Swapping nanobody residues against a Fur family regulator

The target is the Fur family peroxide stress response transcriptional regulator from Anaeroplasma.

Target sequence: MQRRNTLQRLRVKEAIDVLGHPTSDELILYMNKTHPDVSLATIYRNLSILLEDGAVIKLKLGNSNIYEAVKEKHYHFVCRECKNIIDIPLDKMNEIMIPKEIMDNQIVDHDFVFFGYCKNCKKNIIWKEDEKNEEVCM

Starting nanobody, numbered sequentially along the chain: QVQLVQSGGGLVQAGGSLRLSCAASVRSIIIWNFGWYRQAPGKQRELVADINVDDDTNYADSGKGRFTISRDNAKNTVYLQMNRLKPEDTAVYYCHASGWSRPGDQAWGQGTQVTVSS

Co-folded model of the target and the binder:
């Protein structure tokens, strides 16, 4: 691995970390603004290497494909109104038990995605008369 | 979602100046578009100025030559410098942000009253 390729890979990974949950188009735009001498082919090549190495993951959250820098295990919340993506730390999910084995299969990883209305958007949700304590996400 | 927090409004005499600020709650505003809008009582909200990701700016005729939109990417803040203010500039001013590629990715600030006395 050449030193220049390693530097560009660090830049792509840092861009993903700054953006949080970028789409490929968002990542490309950010890289063009912050490192305009880096070609599109170089961005995609280093993104592919980061995915292969497990330093970045690609996720489908709602209707969007996004990238995320790998960090401590966590879950995601997607707001159905504004599409904001919120990281949920594992310690906020202590009521869920994840077994180490299911049907004699070893469990080595898992994921949850939650959908709903974020703090800001739930204040704007129109209430139905008969469903004051239950919101319809449709 | 981007949260936008505005500051800098108030009461000013005609001919005076104000600088409005709009701080965004993202780690970087580099890939965001911004605009300033205003709404006088009984009137529709109207564009005052906008700035895109390439720092191209556009100004409404009502403020052209007097108003300047700018962004500071290091501070995640957008500004509207308003000079030679007139009583007809009296309005509530709103900043607006839109994401480059996500259709629902936009936000409005809470609004800032600007009052220009004659």
């Amino acid at each position: 691995m050449q030193r220049r390729n390693t530097l560009q890979r660090l830049r792509v990974k840092e861009a993903i970390d700054v953006l949080g949950h970028p789409t490929s188009d968002e990542l490309i735009l950010y890289m063009n603004k912050t490192h305009p001498d880096v070609s599109l082919a170089t961005i995609y090549r280093n993104l592919s290497i980061l995915l292969e190495d497990g330093a970045v993951i690609k996720l489908k959250l709602g209707n969007s494909n996004i990238y995320e820098a790998v960090k401590e295990k966590h879950y995601h919340f997607v707001c159905r109104e504004c599409k904001n993506i919120i990281d949920i730390p594992l310690d906020k999910m202590n009521e869920i038990m994840i077994p180490k084995e299911i049907m004699d299969n070893q469990i080595v990883d898992h994921d949850f995605v939650f959908f709903g209305y974020c703090k800001n958007c739930k204040k704007n949700i129109i209430w139905k008369e008969d469903e004051k304590n239950e919101e319809v996400c449709m | 979602q981007v949260q936008l927090v505005q500051s800098g409004g108030g009461l000013v005499q005609a001919g005076g100046s104000l600088r409005l600020s709009c701080a965004a709650s993202v780690r970087s505003i580099i890939i965001w578009n911004f605009g300033w809008y205003r709404q006088a009582p009984g009137k529709q909200r109207e564009l005052v100025a906008d700035i895109n990701v390439d720092d191209d700016t556009n100004y409404a005729d009502s403020g052209k030559g007097r108003f300047t939109i700018s962004r500071d990417n290091a501070k995640n803040t957008v500004y509207l410098q308003m000079n030679r203010l007139k009583p007809e500039d009296t309005a509530v001013y709103y900043c607006h942000a839109s994401g480059w590629s996500r259709p629902g990715d936009q936000a409005w600030g809470q609004g800032t009253q600007v009052t220009v006395s004659s």

Every structure and binding effect described here is predicted by computation, and none is measured.

1. Q: Binder D54, in CDR2, forms a salt bridge with target K33. What does the swap D54Y do? A: The modelled interface improves, and this candidate becomes the current lead. Y54 only grazes target L29 and K33, while binder D55 takes over the salt bridge and binder W100 gains contact with target E26. An uncharged ring may suit the surface near L29 better than an acid does, though such light contact leaves the cause uncertain.

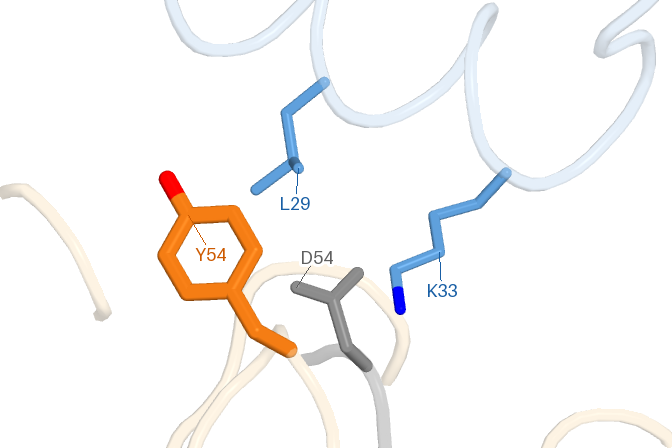
D54Y beside target L29 and K33, with the old side chain in gray, the new one in orange and target residues in blue. Here and below, any dashes link polar atoms that lie close in one sampled model; only those that persist from model to model count as bonds in the text.

2. Q: Binder S101, in CDR3, hydrogen-bonds to target E26. How does S101G fare? A: The modelled interface deteriorates, so serine stays. G101 makes no lasting contact with the target. The likely cost is the lost hold on E26, and glycine may also leave the loop more flexible.

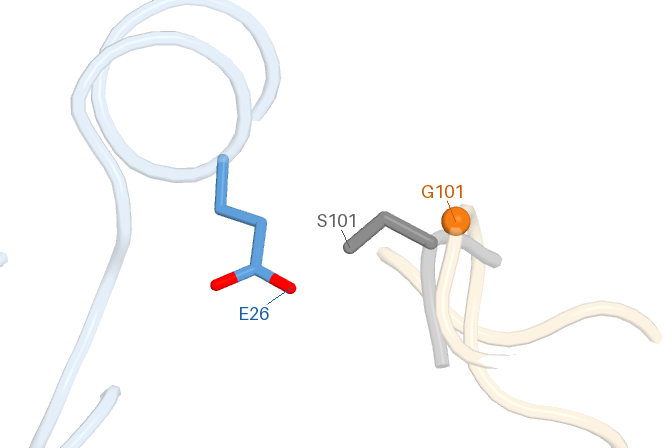
S101G, shown with target E26.

3. Q: Binder G99, in CDR3, has no consistent contact with the target. What follows from G99R? A: This swap improves the modelled interface and joins D54Y in the current lead. R99 forms a salt bridge with target E26 and hydrogen-bonds to the backbone of target L19 and G20. Among other shifts, binder R102 gives up its own bridge to E26 and meets target K83, while the backbone of binder S101 bonds to E26. Arginine probably fits because its long, positively charged side chain can reach both the acid and nearby backbone carbonyls.

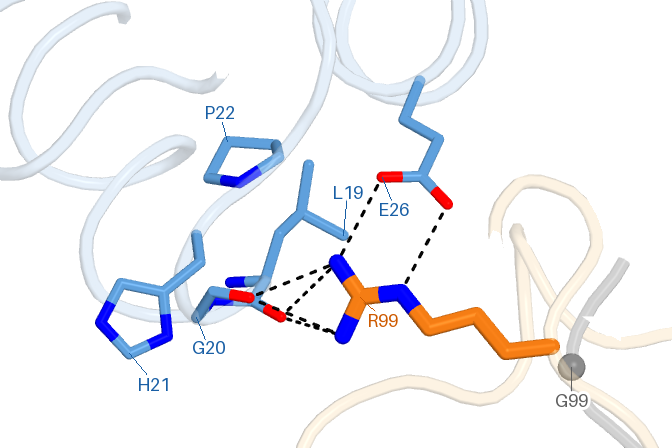
G99R, shown with target L19, G20, H21, P22 and E26.

4. Q: Binder R102, in CDR3, hydrogen-bonds to the backbone of target H21 and lies against target K83 and I85. What happens with R102N? A: The modelled interface holds about level, and the current lead keeps arginine. N102 still touches K83 and bonds to the backbone of target C82 and K83, while binder R99 loses its bond to target G20. The shorter amide seems to trade one set of backbone contacts for another of similar worth.

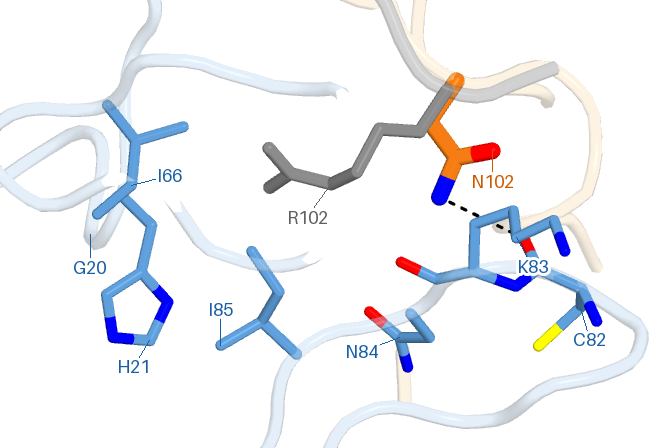
R102N among target G20, H21, I66 and C82 to I85.

5. Q: Binder R99 pairs with target E26 and bonds to the backbone of target L19 and G20. What is the effect of R99T? A: The modelled interface deteriorates sharply, and the swap is dropped. T99 merely brushes E26. The backbone bond from binder S101 to E26 also goes, as does the contact between binder D105 and target N84, and contacts regained in CDR1 do not compensate. Threonine presumably lacks both the reach and the charge this site favors.

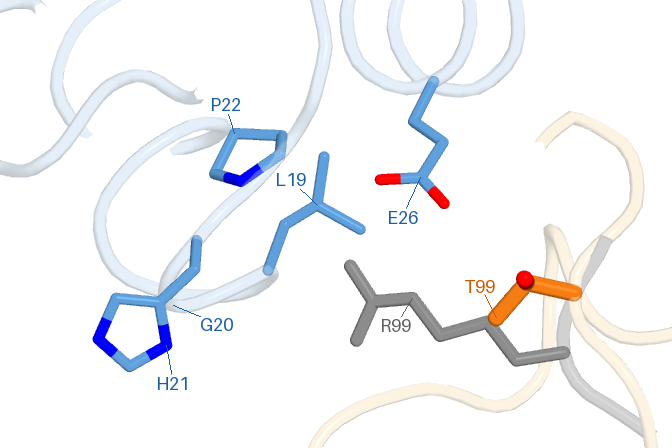
R99T beside target L19 to P22 and E26.

6. Q: The next candidate carries R99L, at the same arginine that links target E26 with the L19 and G20 backbone. How does it compare with the current lead? A: Its modelled interface deteriorates, so R99 remains. L99 makes only glancing contact with E26, and binder R102 recovers its salt bridge to that residue without making up the loss. Leucine offers bulk but no charge or side-chain hydrogen bonds, which suggests that filling the space is not enough.

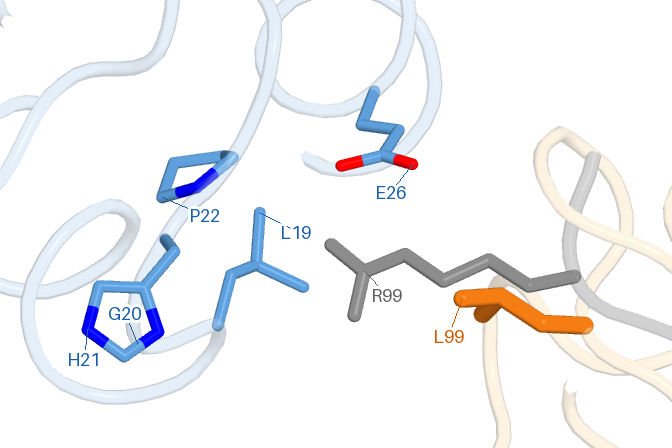
R99L beside target L19 to P22 and E26.

7. Q: Binder D105, in CDR3, shares a backbone-to-backbone hydrogen bond with target C82 and rests against target N84. What does D105H change? A: It leaves the modelled interface about as good as before and is not carried forward. H105 keeps both contacts and adds a hydrogen bond to N84. The backbone pairing needs no particular side chain, and the added bond may do little more than replace one to water.

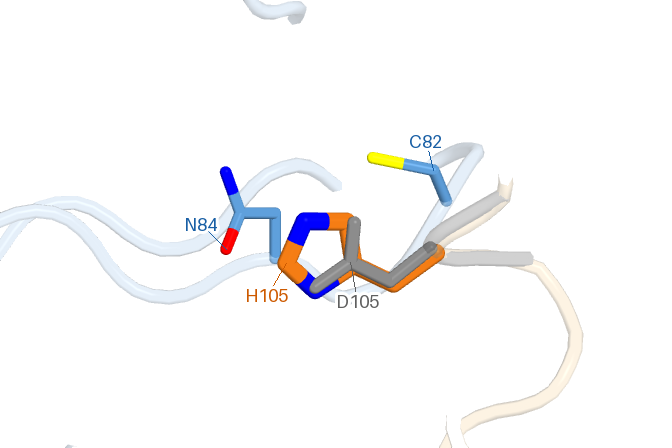
D105H, shown with target C82 and N84.

8. Q: Binder D55, in CDR2, forms a salt bridge with target K33. How does D55S turn out? A: There is no appreciable change in the modelled interface, and the current lead stands. S55 has no persistent target contact, so the bridge appears dispensable, as charge pairs exposed to water often are. That also makes it an unlikely explanation for the gain from D54Y.

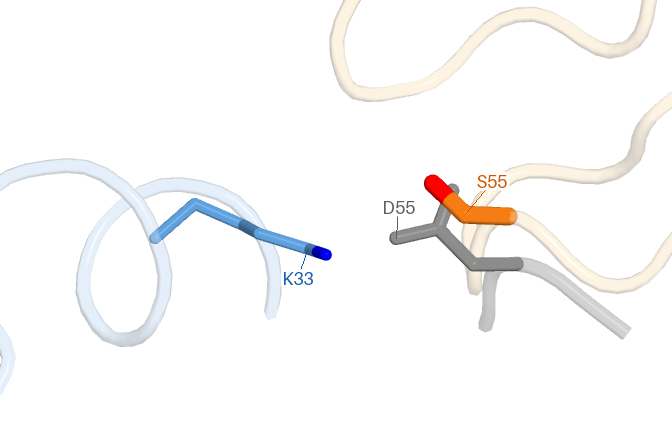
D55S next to target K33.

9. Q: Binder W100, in CDR3, lies across target D25, E26 and L29. What comes of W100Y? A: The modelled interface fares much the same, and tryptophan is retained. Of those contacts, Y100 keeps only the one with L29. A smaller aromatic ring apparently serves, so the extra reach of tryptophan over the acidic residues may add little.

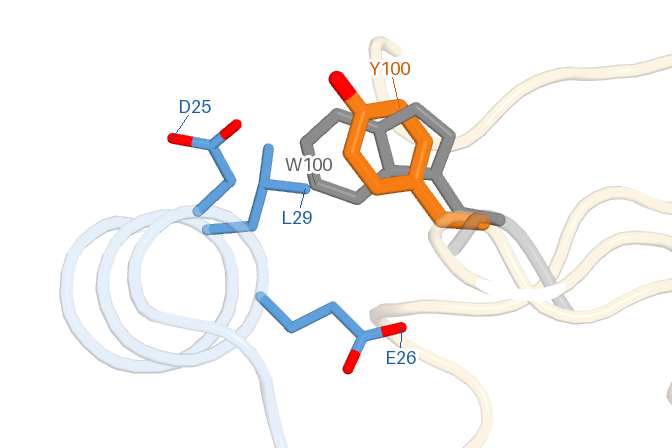
W100Y, shown with target D25, E26 and L29.

10. Q: In the current lead, binder Y54 sits against target L29. What does Y54F do? A: The modelled interface neither improves nor deteriorates noticeably, so tyrosine stays. F54 meets L29 as well. The two residues differ only by a hydroxyl, which implies that any benefit comes from the ring or from the absence of the original acid.

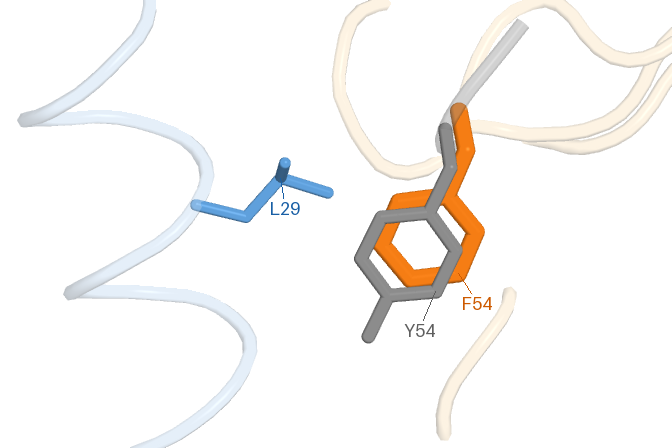
Y54F next to target L29.

11. Q: Binder W100 touches target D25, E26 and L29. How does a candidate with W100F perform? A: Its modelled interface is on a par with the current lead, which is kept. F100 only skims D25 and E26 and no longer rests on L29. Even the L29 contact therefore seems optional for this position, though only aromatic replacements have been tried.

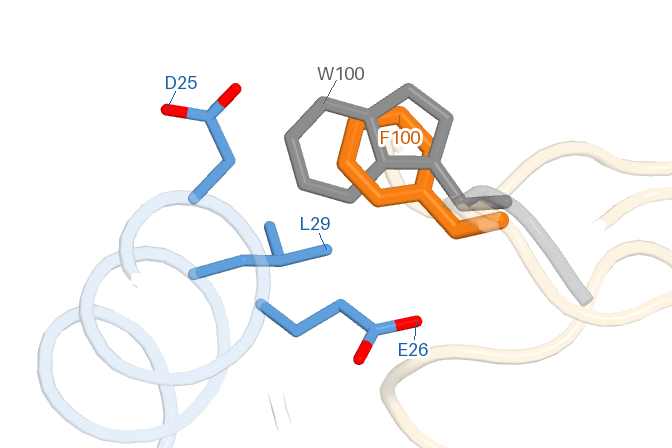
W100F, shown with target D25, E26 and L29.

12. Q: Binder S101 nestles against target E26 and hydrogen-bonds to it through both backbone and side chain. What is the result of S101V? A: The modelled interface holds steady, and the swap is not adopted. V101 stays against E26 without the hydrogen bonds, while binder D105 loses touch with target N84. Set beside the glycine result in an earlier lead, this suggests that contact with E26 matters more than the serine hydroxyl.

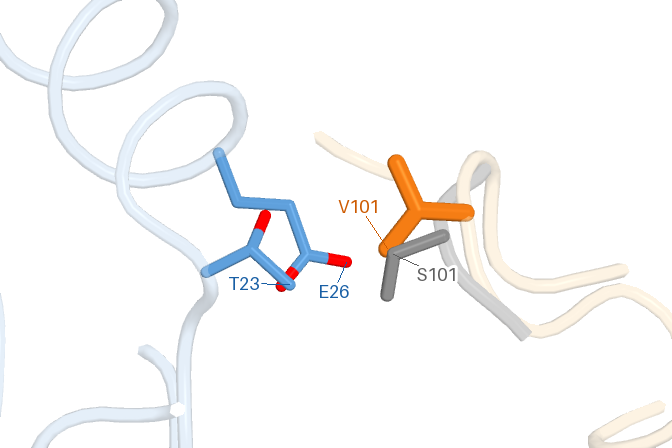
S101V beside target T23 and E26.

13. Q: S101Q replaces the same binder serine, with its close contact and hydrogen bonds to target E26. What happens? A: The modelled interface comes out about even, leaving the current lead in place. Q101 touches target T23 and E26 and preserves the backbone bond to E26. There seems to be room for a longer neutral side chain, but no clear reward for it.

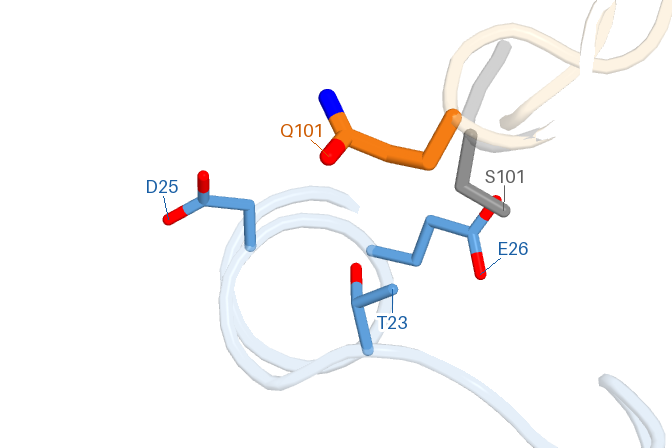
S101Q beside target T23, D25 and E26.

14. Q: Binder S101 is again the starting point, hydrogen-bonded to target E26. What does S101R bring? A: Here the modelled interface deteriorates, and the candidate is set aside. R101 forms a salt bridge with target D25 but loses contact with E26. Binder R99 also loses its bond to target G20, and binder R102 parts from target K83. Another arginine between these two may unsettle the loop through crowding or repulsion, at a cost the new bridge does not cover.

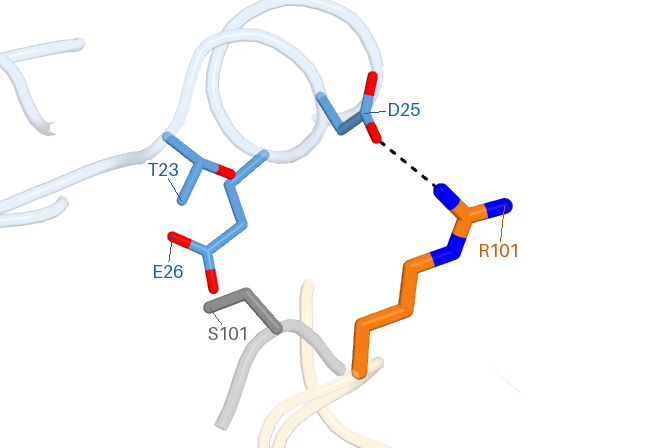
S101R beside target T23, D25 and E26.

15. Q: Binder D55 pairs its charge with target K33. Where does D55T leave the design? A: The modelled interface is roughly as good as before, and aspartate stays. Like serine, T55 finds no stable partner on the target. This supports the inference that the bridge to K33 contributes little.

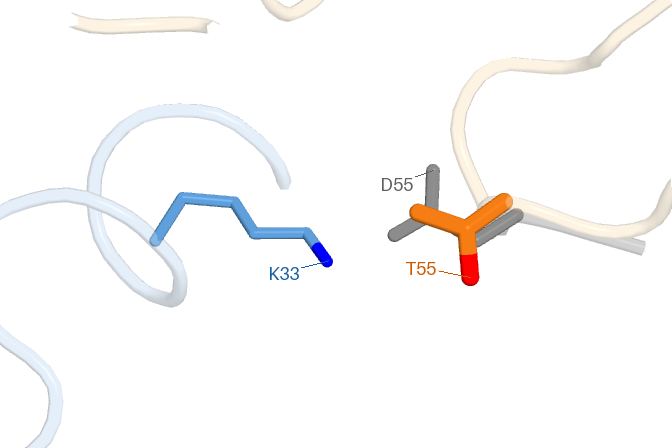
D55T next to target K33.

16. Q: What about S101H, at the binder serine that touches and hydrogen-bonds to target E26? A: Little changes in the quality of the modelled interface, so the current lead continues. H101 lies against target T23, D25 and E26 and keeps the backbone bond to E26. Bulk alone is apparently no obstacle: the tolerated residues here all stay in contact with E26, whereas glycine and arginine do not.

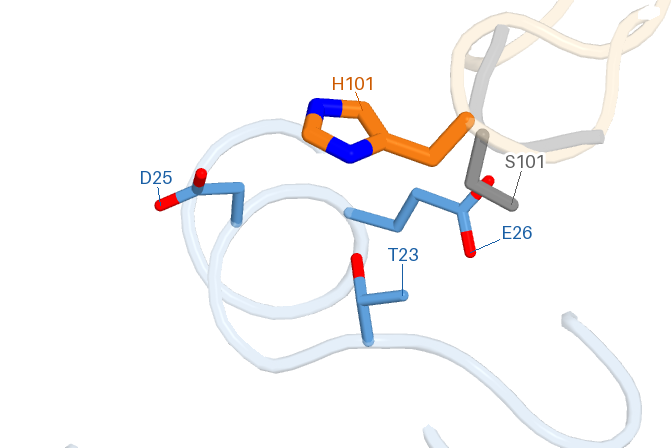
S101H beside target T23, D25 and E26.

17. Q: Binder R102 bonds to the backbone of target H21 and leans on target K83 and I85. How does R102L fare? A: The modelled interface stays about level, and the swap is not kept. L102 settles against target T23 instead, and binder S101 gains a hydrogen bond to T23. Binder Q1 loses its bond to target N120, while binder R99 loses those to target L19 and G20 but keeps its salt bridge and fits more snugly against target E26. Either the new contacts offset the losses, or the charge pair is the more important part of what R99 does.

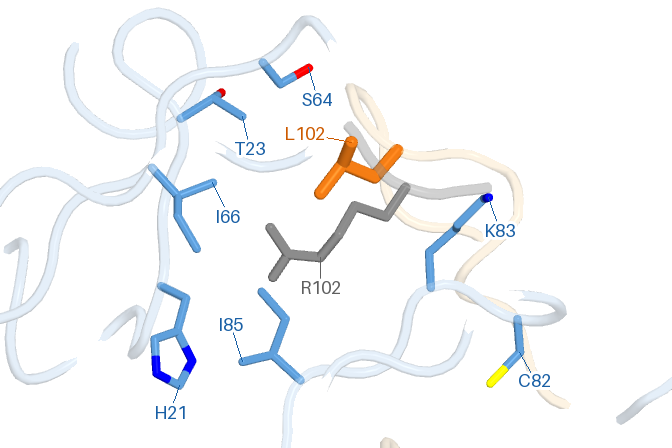
R102L among target H21, T23, S64, I66, C82, K83 and I85.

The best design overall carries D54Y+G99R. Its modelled interface improves greatly on that of the starting nanobody and is predicted with confidence.

Final sequence: QVQLVQSGGGLVQAGGSLRLSCAASVRSIIIWNFGWYRQAPGKQRELVADINVYDDTNYADSGKGRFTISRDNAKNTVYLQMNRLKPEDTAVYYCHASRWSRPGDQAWGQGTQVTVSS

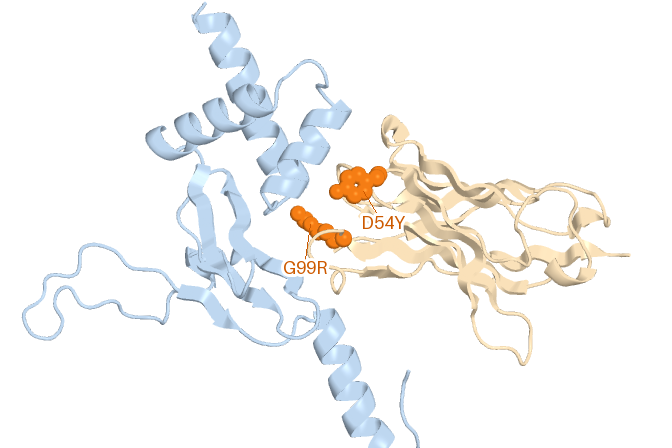
The whole final complex, with the target in pale blue, the binder in pale orange and the side chains of D54Y+G99R as orange spheres.

The predictions favor a binder whose CDR3 centres on target E26. Binder position 99 does best with arginine, which pairs with that acid and reaches the backbone of target L19 and G20. Position 101 calls for a side chain that stays against E26, and serine, valine, glutamine and histidine all serve. In CDR2, the predictions prefer an aromatic ring to aspartate at position 54, beside target L29, with tyrosine and phenylalanine about equal.

Binder positions 55, 100, 102 and 105 accept the replacements tried without a clear predicted gain or loss. In CDR1, binder R27 pairs with target D17, and I30 and I31 cover target L19, E26, Y30 and K33, but no swap tests their importance. What the predictions advise against is glycine, threonine or leucine at binder position 99 and glycine or arginine at 101, each of which leaves that position with little or no hold on target E26.